Designing a minibinder for 5-formyltetrahydrofolate cyclo-ligase

The target, 5-formyltetrahydrofolate cyclo-ligase from Atopobiaceae: MTVLTYVSVSSEVSTRMFIECALRDGKTVAVPRCMPGRRLEFVAITFLDQLIAAPFGLLEPPKELPALTEEQMDASICIVPALLVDTKGYRLGYGAGFYDRFLSTYPGKKICLAYQQNLSRETLPHTAFDVAVDMVITELDVLTCA

The starting binder, 94 residues long: SRTIESLLRELRSAIREARGVLEIIRIALEFLYEFADAVMSSSSLSEEQIRRIESLIKELFRAIKRLFRRPSRRARRRIERLIREIARAIMGEN

Predicted complex (target, then binder):
């Protein structure tokens, strides 16, 4: 099983332990690398210390490591960050626009991790190009979105 | 061709006309993306300036979450102040 996931840095829901557990279980874990044109690609890693500092306190895989192909992501899930998320699965912040572009053609399950206090009961502002996630998981709830 | 000063004027106008907290948050985040592009295109920023900008961005994210959880005029003004501070840091301290 392949898991696409953000690498938590600051106030996001932490993914460090999740990543370490998934790698220990023999899962393929891929993390994002920003590309020109506001594109994301995902790069398989074998341990967190491979990651290199990038601007704004981000961590990225080394540029020499290859990105996953669409075929390699065929049966994957994607863990998506957000500053805010609503109950329909729309997100704001933490690269949401980059993720909307990636997710528009992504066939796997889309899951947002969020703290309950950042879950909006009102629909967040969005356009037709925004992509909702399938599920939101908080410390209190698991919400299936539409 | 678009200047940081022009973006700040647009921001102030958009926030003044915003109909609610969520729209203010959306506007602030859009403005931050414009500033990030400016930082990435600048080769003249020192390591110290970049660290200061990164710190201010983290404060802005915290301020946005506070505004979302507890709307108030004070929380709104803090977001506006942080955006101005980020803009000044990007243009250099004069």
């Amino acid at each position: 099983m392949t898991v696409l996931t953000y690498v938590s840095v600051s106030s996001e829901v932490s993914t460090r332990m999740f990543i370490e557990c998934a790698l220990r279980d023999g899962k393929t874990v891929a993390v994002p690398r920003c590309m020109p044109g506001r594109r994301l690609e995902f790069v398989a890693i074998t341990f967190l210390d491979q990651l290199i500092a990038a601007p704004f306190g981000l961590l990225e895989p080394p540029k020499e490591l290859p990105a996953l192909t669409e075929e390699q992501m065929d049966a994957s899930i994607c863990i998506v960050p957000a500053l805010l998320v609503d109950t329909k699965g729309y997100r704001l912040g933490y690269g949401a626009g980059f993720y909307d572009r990636f997710l528009s053609t992504y066939p796997g399950k889309k899951i947002c991790l969020a703290y309950q206090q950042n879950l909006s009961r009102e629909t967040l502002p969005h356009t037709a190009f925004d992509v909702a996630v399938d599920m939101v998981i908080t410390e209190l709830d698991v919400l299936t979105c539409a | 061709s678009r200047t940081i000063e022009s973006l700040l004027r647009e921001l102030r106008s958009a926030i003044r006309e915003a109909r609610g907290v969520l729209e203010i948050i959306r506007i602030a985040l859009e403005f931050l993306y414009e500033f990030a592009d400016a930082v990435m295109s600048s080769s003249s920023l020192s390591e110290e300036q970049i660290r200061r900008i990164e710190s201010l961005i983290k404060e802005l994210f915290r301020a946005i979450k506070r505004l979302f959880r507890r709307p108030s005029r004070r929380a709104r003004r803090r977001i506006e102040r942080l955006i101005r501070e980020i803009a000044r840091a990007i243009m250099g301290e004069n």

The site consists mostly of target loops and strands, met by the binder's second and third helices. At one end, binder Ala36, Val39, Glu54 and Ile57 surround target Phe56, and binder Asp37 forms a salt bridge with target Arg38. In the middle, binder Leu29, Phe61, Ile64 and Lys65 cover target Leu83. At the other end, binder Leu22 lies along target Glu122, Leu124 and Pro125, while binder Phe68 rests against target Leu84 and the loop from Asn118 to Ser120.

All structures and all effects on binding described here are computed, not measured.

What happens when the starting binder takes L22D/M40K/F68K/I79L? It becomes a far poorer predicted binder, and the mutations are dropped. The variant cannot be placed reliably on the target, so its contacts are unknown. Binder Met40 only grazed target Phe56 and binder Ile79 had no lasting partner, so the likelier cause is the exchange of two well-seated hydrophobic side chains, Leu22 and Phe68, for charged ones.

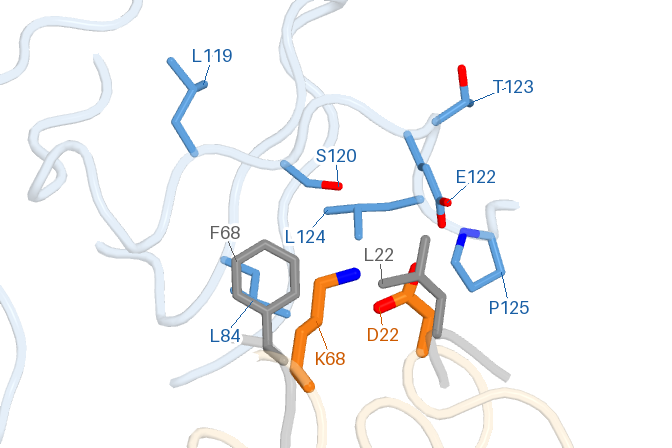
L22D and F68K near target Leu84, Leu119, Glu122 and Leu124, with old side chains in gray, new ones in orange and target residues in blue. Dashes in these pictures mark polar contacts in a single prediction; the description keeps to bonds found in a majority of the models.

How does the starting binder respond to I15L/D37E? Computed binding goes up, and this becomes the best design so far. Binder position 15 stays off the interface, while Glu37 keeps the salt bridge that Asp37 made with target Arg38. The extra methylene may let the carboxylate reach its partner more comfortably, but the contacts do not show which mutation helps.

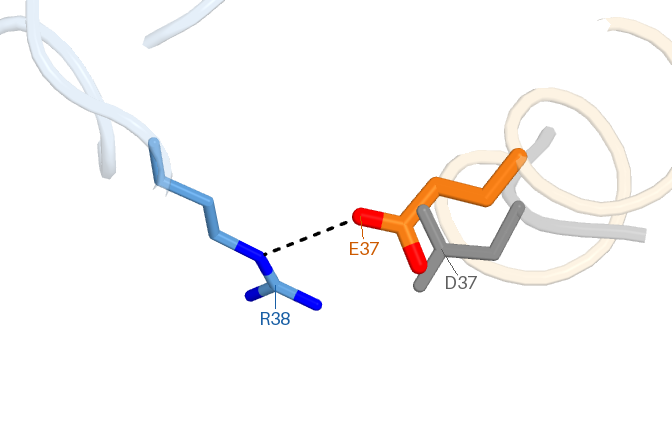
D37E beside target Arg38.

What does adding R9S/F68R do? The variant is predicted to bind far worse and is set aside. No dependable bound arrangement emerges. Since binder Arg9 had no regular contact with the target, suspicion falls on position 68, where a flexible, charged arginine seems a poor substitute for a ring lying against target Leu84.

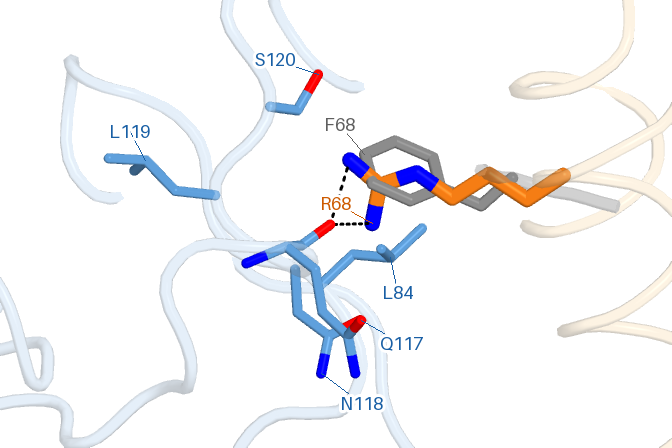
F68R with target Leu84 and the loop from Gln117 to Ser120.

What about I25V/E37M/V39M/F68I? It is far inferior by the score and is not kept. Its position on the target is uncertain. The mutations shorten binder Ile25 and replace the Phe68 ring, both of which met target Leu84. They also remove the charge paired with target Arg38 and lengthen a neighbor of target Phe56. Any of these could contribute.

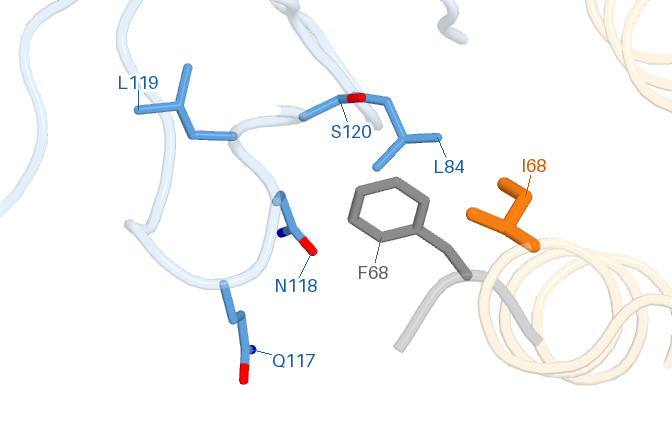
F68I beside target Leu84, Asn118, Leu119 and Ser120.

How does E34K/E37F/E54R/K65V fare? Computed binding goes down sharply, and the variant is discarded. With no trustworthy model of this complex, only the old contacts offer clues. Binder Glu37 paired with target Arg38, with Glu34 close by, while binder Glu54 and Lys65 hydrogen-bonded to the target's Phe56 backbone and Ser11, respectively. The mutations plausibly undo these polar links, and the new Lys34 may repel the target arginine.

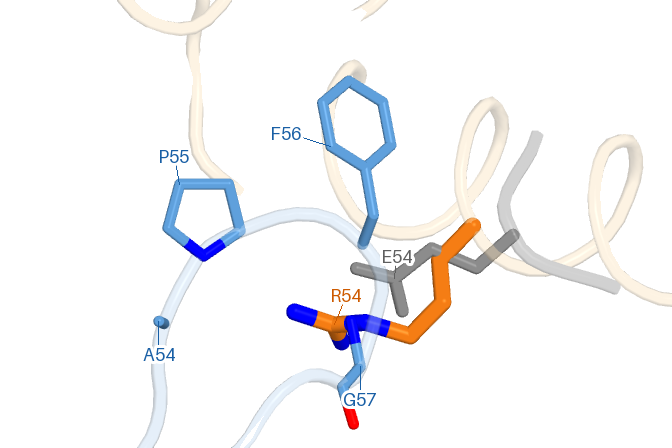
E54R next to target Pro55, Phe56 and Gly57.

What is the effect of E37Y/F68L? The pair is predicted to destabilize the complex greatly and is rejected. The binder finds no convincing placement. Tyrosine cannot reproduce the salt bridge to target Arg38, and leucine, though hydrophobic, lacks the broad face that binder Phe68 presented to target Leu84 and the adjoining loop. The two effects cannot be separated.

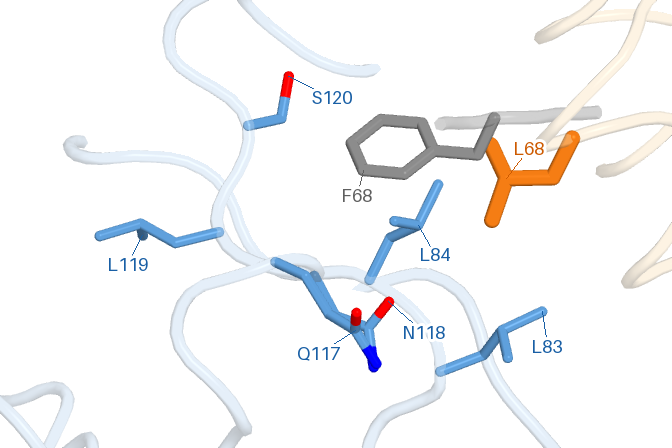
F68L among target Leu83, Leu84, Asn118 and Ser120.

And A36G/F68M? This is a much poorer predicted binder, so the best design so far still carries only I15L/D37E. Again the bound geometry is unresolved. Glycine may loosen the binder's second helix near target Phe56, and a flexible methionine may fill the space beside target Leu84 less well than a rigid ring.

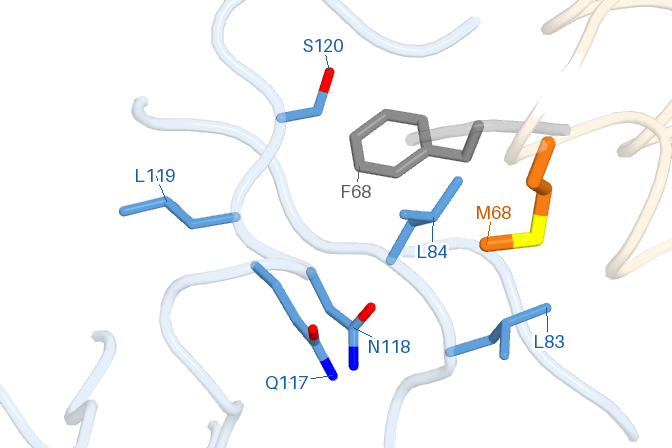
F68M with target Leu83, Leu84 and the Gln117 to Ser120 loop.

What comes of E54D/F61H? The variant is predicted to bind better, and both mutations are carried forward. Binder Asp54 still touches target Phe56 but lacks the hydrogen bond that Glu54 made to its backbone, and binder Met40 loses contact with the same residue. Binder His61 lies against target Leu83 and Tyr94, as phenylalanine did. These contacts do not explain the gain.

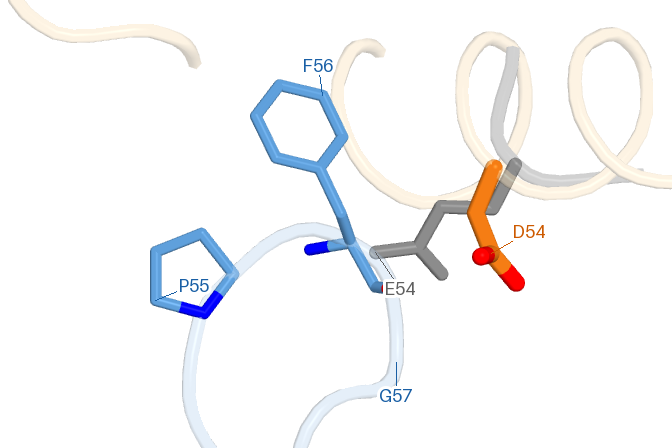
E54D beside target Pro55, Phe56 and Gly57.

Where does L22D/E23A/R26Y/R69S lead? Computed binding goes far down, and none of the mutations is retained. The new interface cannot be modelled with confidence. Binder Glu23 had no stable partner, while Arg26 touched target Pro125 and Arg69 touched target Gln117. L22D is a reasonable suspect, since it puts a carboxylate where leucine met the target's hydrophobic Leu124 and acidic Glu122.

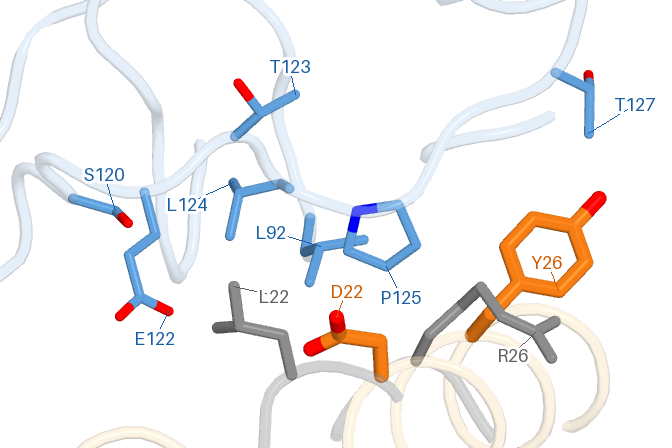
L22D and R26Y near target Leu92, Glu122, Leu124 and Pro125.

What does R26K/Y33D/A36L/M40F do? It is predicted to stabilize the complex and becomes the best design so far. Binder Leu36 and Phe40 both reach target Phe56, which their predecessors no longer touched consistently, and binder Ile50 joins them. Binder Lys26 keeps the contact with target Pro125 and adds Leu92. Binder Asp33, however, only brushes target Arg38, Gly95 and Gly97, giving up the tyrosine's hydrogen bond to Arg38 and its contact with Phe98. Fuller burial of target Phe56 may outweigh that loss, though no mutation is tested alone.

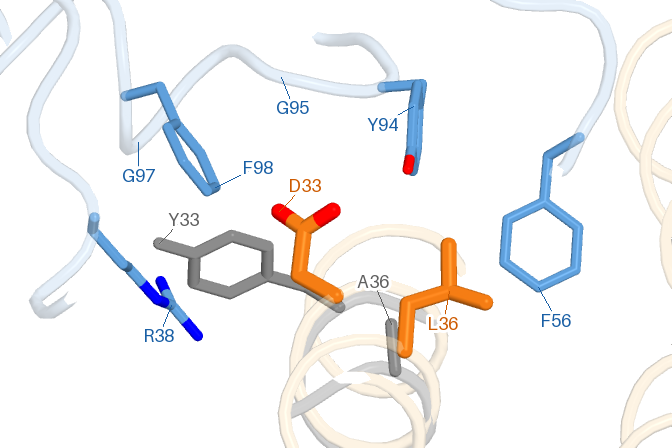
Y33D and A36L with target Arg38, Phe56, Gly95 and Phe98.

How does D33E/R69V compare? Computed binding is about the same, and the variant is not adopted. The longer Glu33 forms a salt bridge with target Arg38 and hydrogen-bonds to the backbone of target Ala96 and Gly97. Meanwhile Val69 hardly reaches target Gln117 and loses the arginine's hydrogen bond to target Asn118. A gain in one place may cancel a loss in the other.

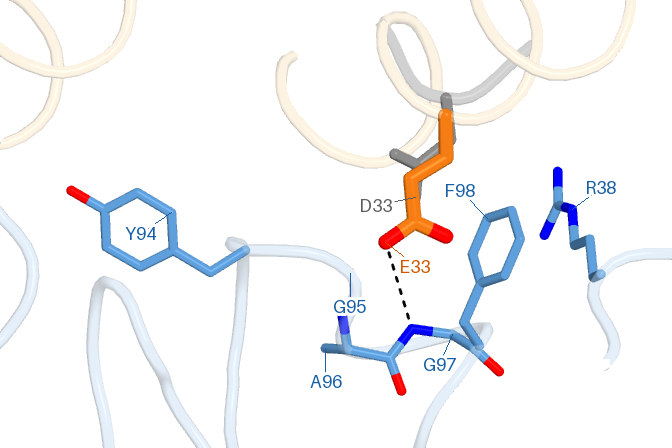
D33E near target Arg38, Ala96 and Gly97.

What happens with K26Y/L36M? The result is a better predicted binder, and both mutations stay. Their partners are unchanged: target Leu92 and Pro125 for Tyr26, and target Phe56 for Met36. Nearby, binder Asp33 gains a salt bridge and a backbone hydrogen bond with target Arg38, and binder Leu32 meets target Gly95, although binder Leu29 leaves target Gly93. An aromatic ring suits a proline surface, and unbranched methionine may let the helix settle more snugly.

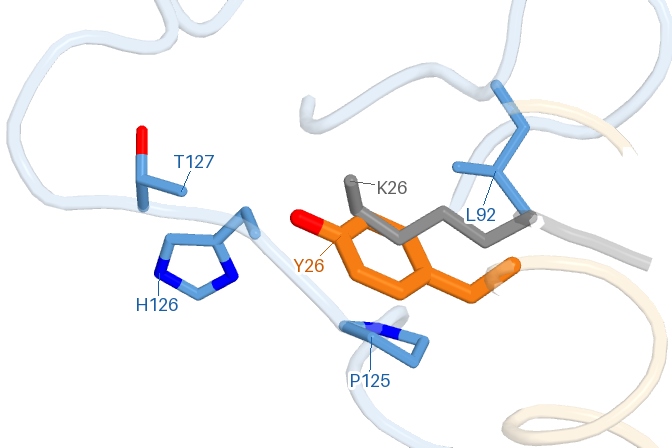
K26Y beside target Leu92, Pro125, His126 and Thr127.

What follows from E23D/M36L? The variant is inferior by the score and is dropped. Binder Asp23 comes only faintly into contact with target Pro125. Leu36 still meets target Phe56, but the neighboring changes reverse: binder Asp33 loses its bonds to target Arg38, Leu32 leaves target Gly95, and Leu29 returns to target Gly93. This suggests that position 36 influences how its neighbors sit.

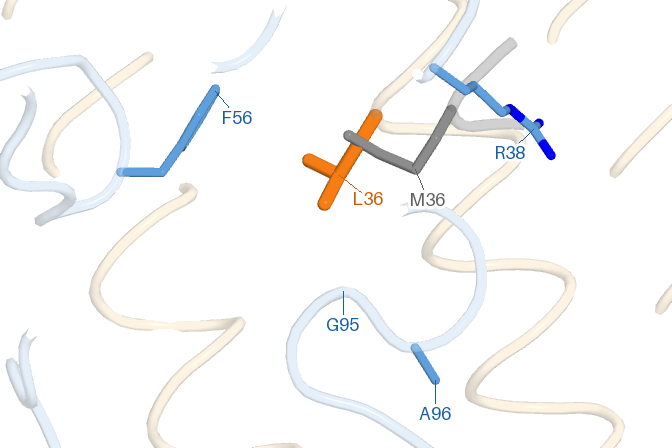
M36L with target Arg38, Phe56, Gly95 and Ala96.

How does I50H/D54S/H61F/F68K turn out? It is predicted to bind worse and is not kept. The binder shifts, and its positions 50 and 54 both leave target Phe56, with His50 moving to target Pro55 and Ser54 skimming target Gly57. Phe61 loses the histidine's contact with target Leu83 and its hydrogen bond to the target Tyr94 backbone. Lys68 still touches target Leu84 and bonds to the Gln117 backbone, but gives up Asn118 and Ser120. The cost may be spread over several positions.

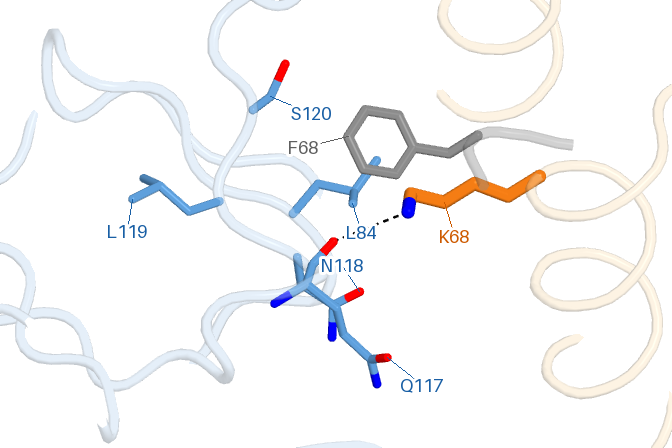
F68K near target Leu84, Gln117, Asn118 and Ser120.

What about L22D/F31L/D54E/F68K? Computed binding goes down steeply, and the variant is discarded. In the shifted complex, binder Asp22 loses target Leu124 and sits close to the like charge of target Glu122, while binder Lys68 retains only target Leu84. Binder Leu31 stays off the interface. Glu54 gains hydrogen bonds to the target backbone at Phe56 and Gly57, and binder Glu34 replaces Asp33 in pairing with target Arg38. These gains apparently cannot offset the charges at 22 and 68.

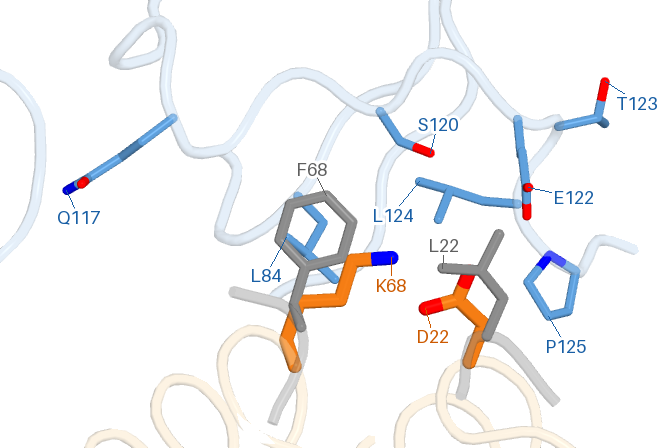
L22D and F68K with target Leu84, Glu122, Leu124 and Pro125.

What is the effect of M36L/E85R? The variant is a poorer predicted binder and is set aside. Binder position 85 has no regular target partner before or after. Leu36 keeps target Phe56, but binder Asp33 again loses its bonds to target Arg38, and binder Leu32 loses target Gly95. The same losses with a different companion mutation strengthen the inference that methionine fits position 36 better than leucine.

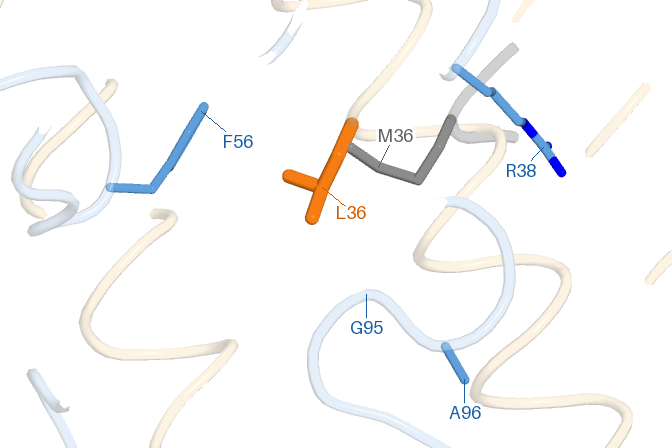
M36L beside target Phe56, with Arg38 and Gly95 nearby.

Which design is best overall? It is the one carrying I15L/R26Y/Y33D/A36M/D37E/M40F/E54D/F61H, which is predicted to bind far better than the start and has a confidently modelled interface.

Its sequence: SRTIESLLRELRSALREARGVLEIIYIALEFLDEFMEAVFSSSSLSEEQIRRIDSLIKELHRAIKRLFRRPSRRARRRIERLIREIARAIMGEN

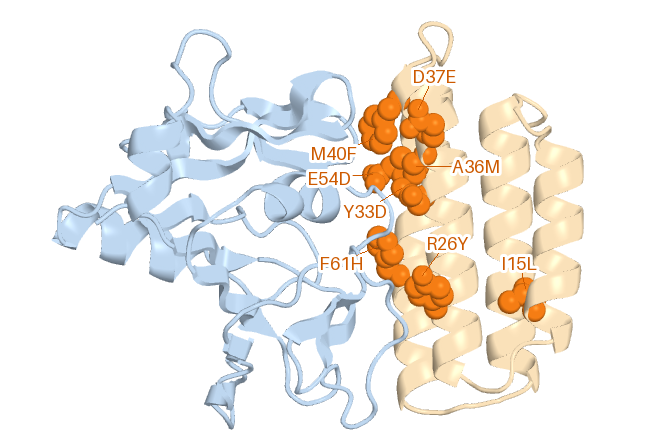
The whole final complex, with the target in pale blue, the binder in pale orange and side chains that differ from the start as orange spheres.

What does this target want from a binder? The predictions favor a hydrophobic cradle for target Phe56, built from binder Met36, Val39, Phe40, Ile50 and Ile53, with Asp54 and Lys58 alongside. They favor acidic residues at binder positions 33 and 37 to pair with target Arg38. In the middle, binder Ile25, Leu29 and Ile64 cover the target's Leu83, Leu84 and Leu92 patch, and binder Tyr26 spans target Leu92 and Pro125. Binder His61, Lys65 and Arg69 supply hydrogen bonds to the target's Tyr94 backbone, Ser11 and Gln117, respectively.

The predictions also favor keeping binder Leu22 and Phe68. Every variant that replaces either has lower computed binding, although each carries other mutations too. The choices to avoid appear to be aspartate at 22, a charged or nonaromatic residue at 68, leucine in place of Met36, and loss of the negative charge facing target Arg38.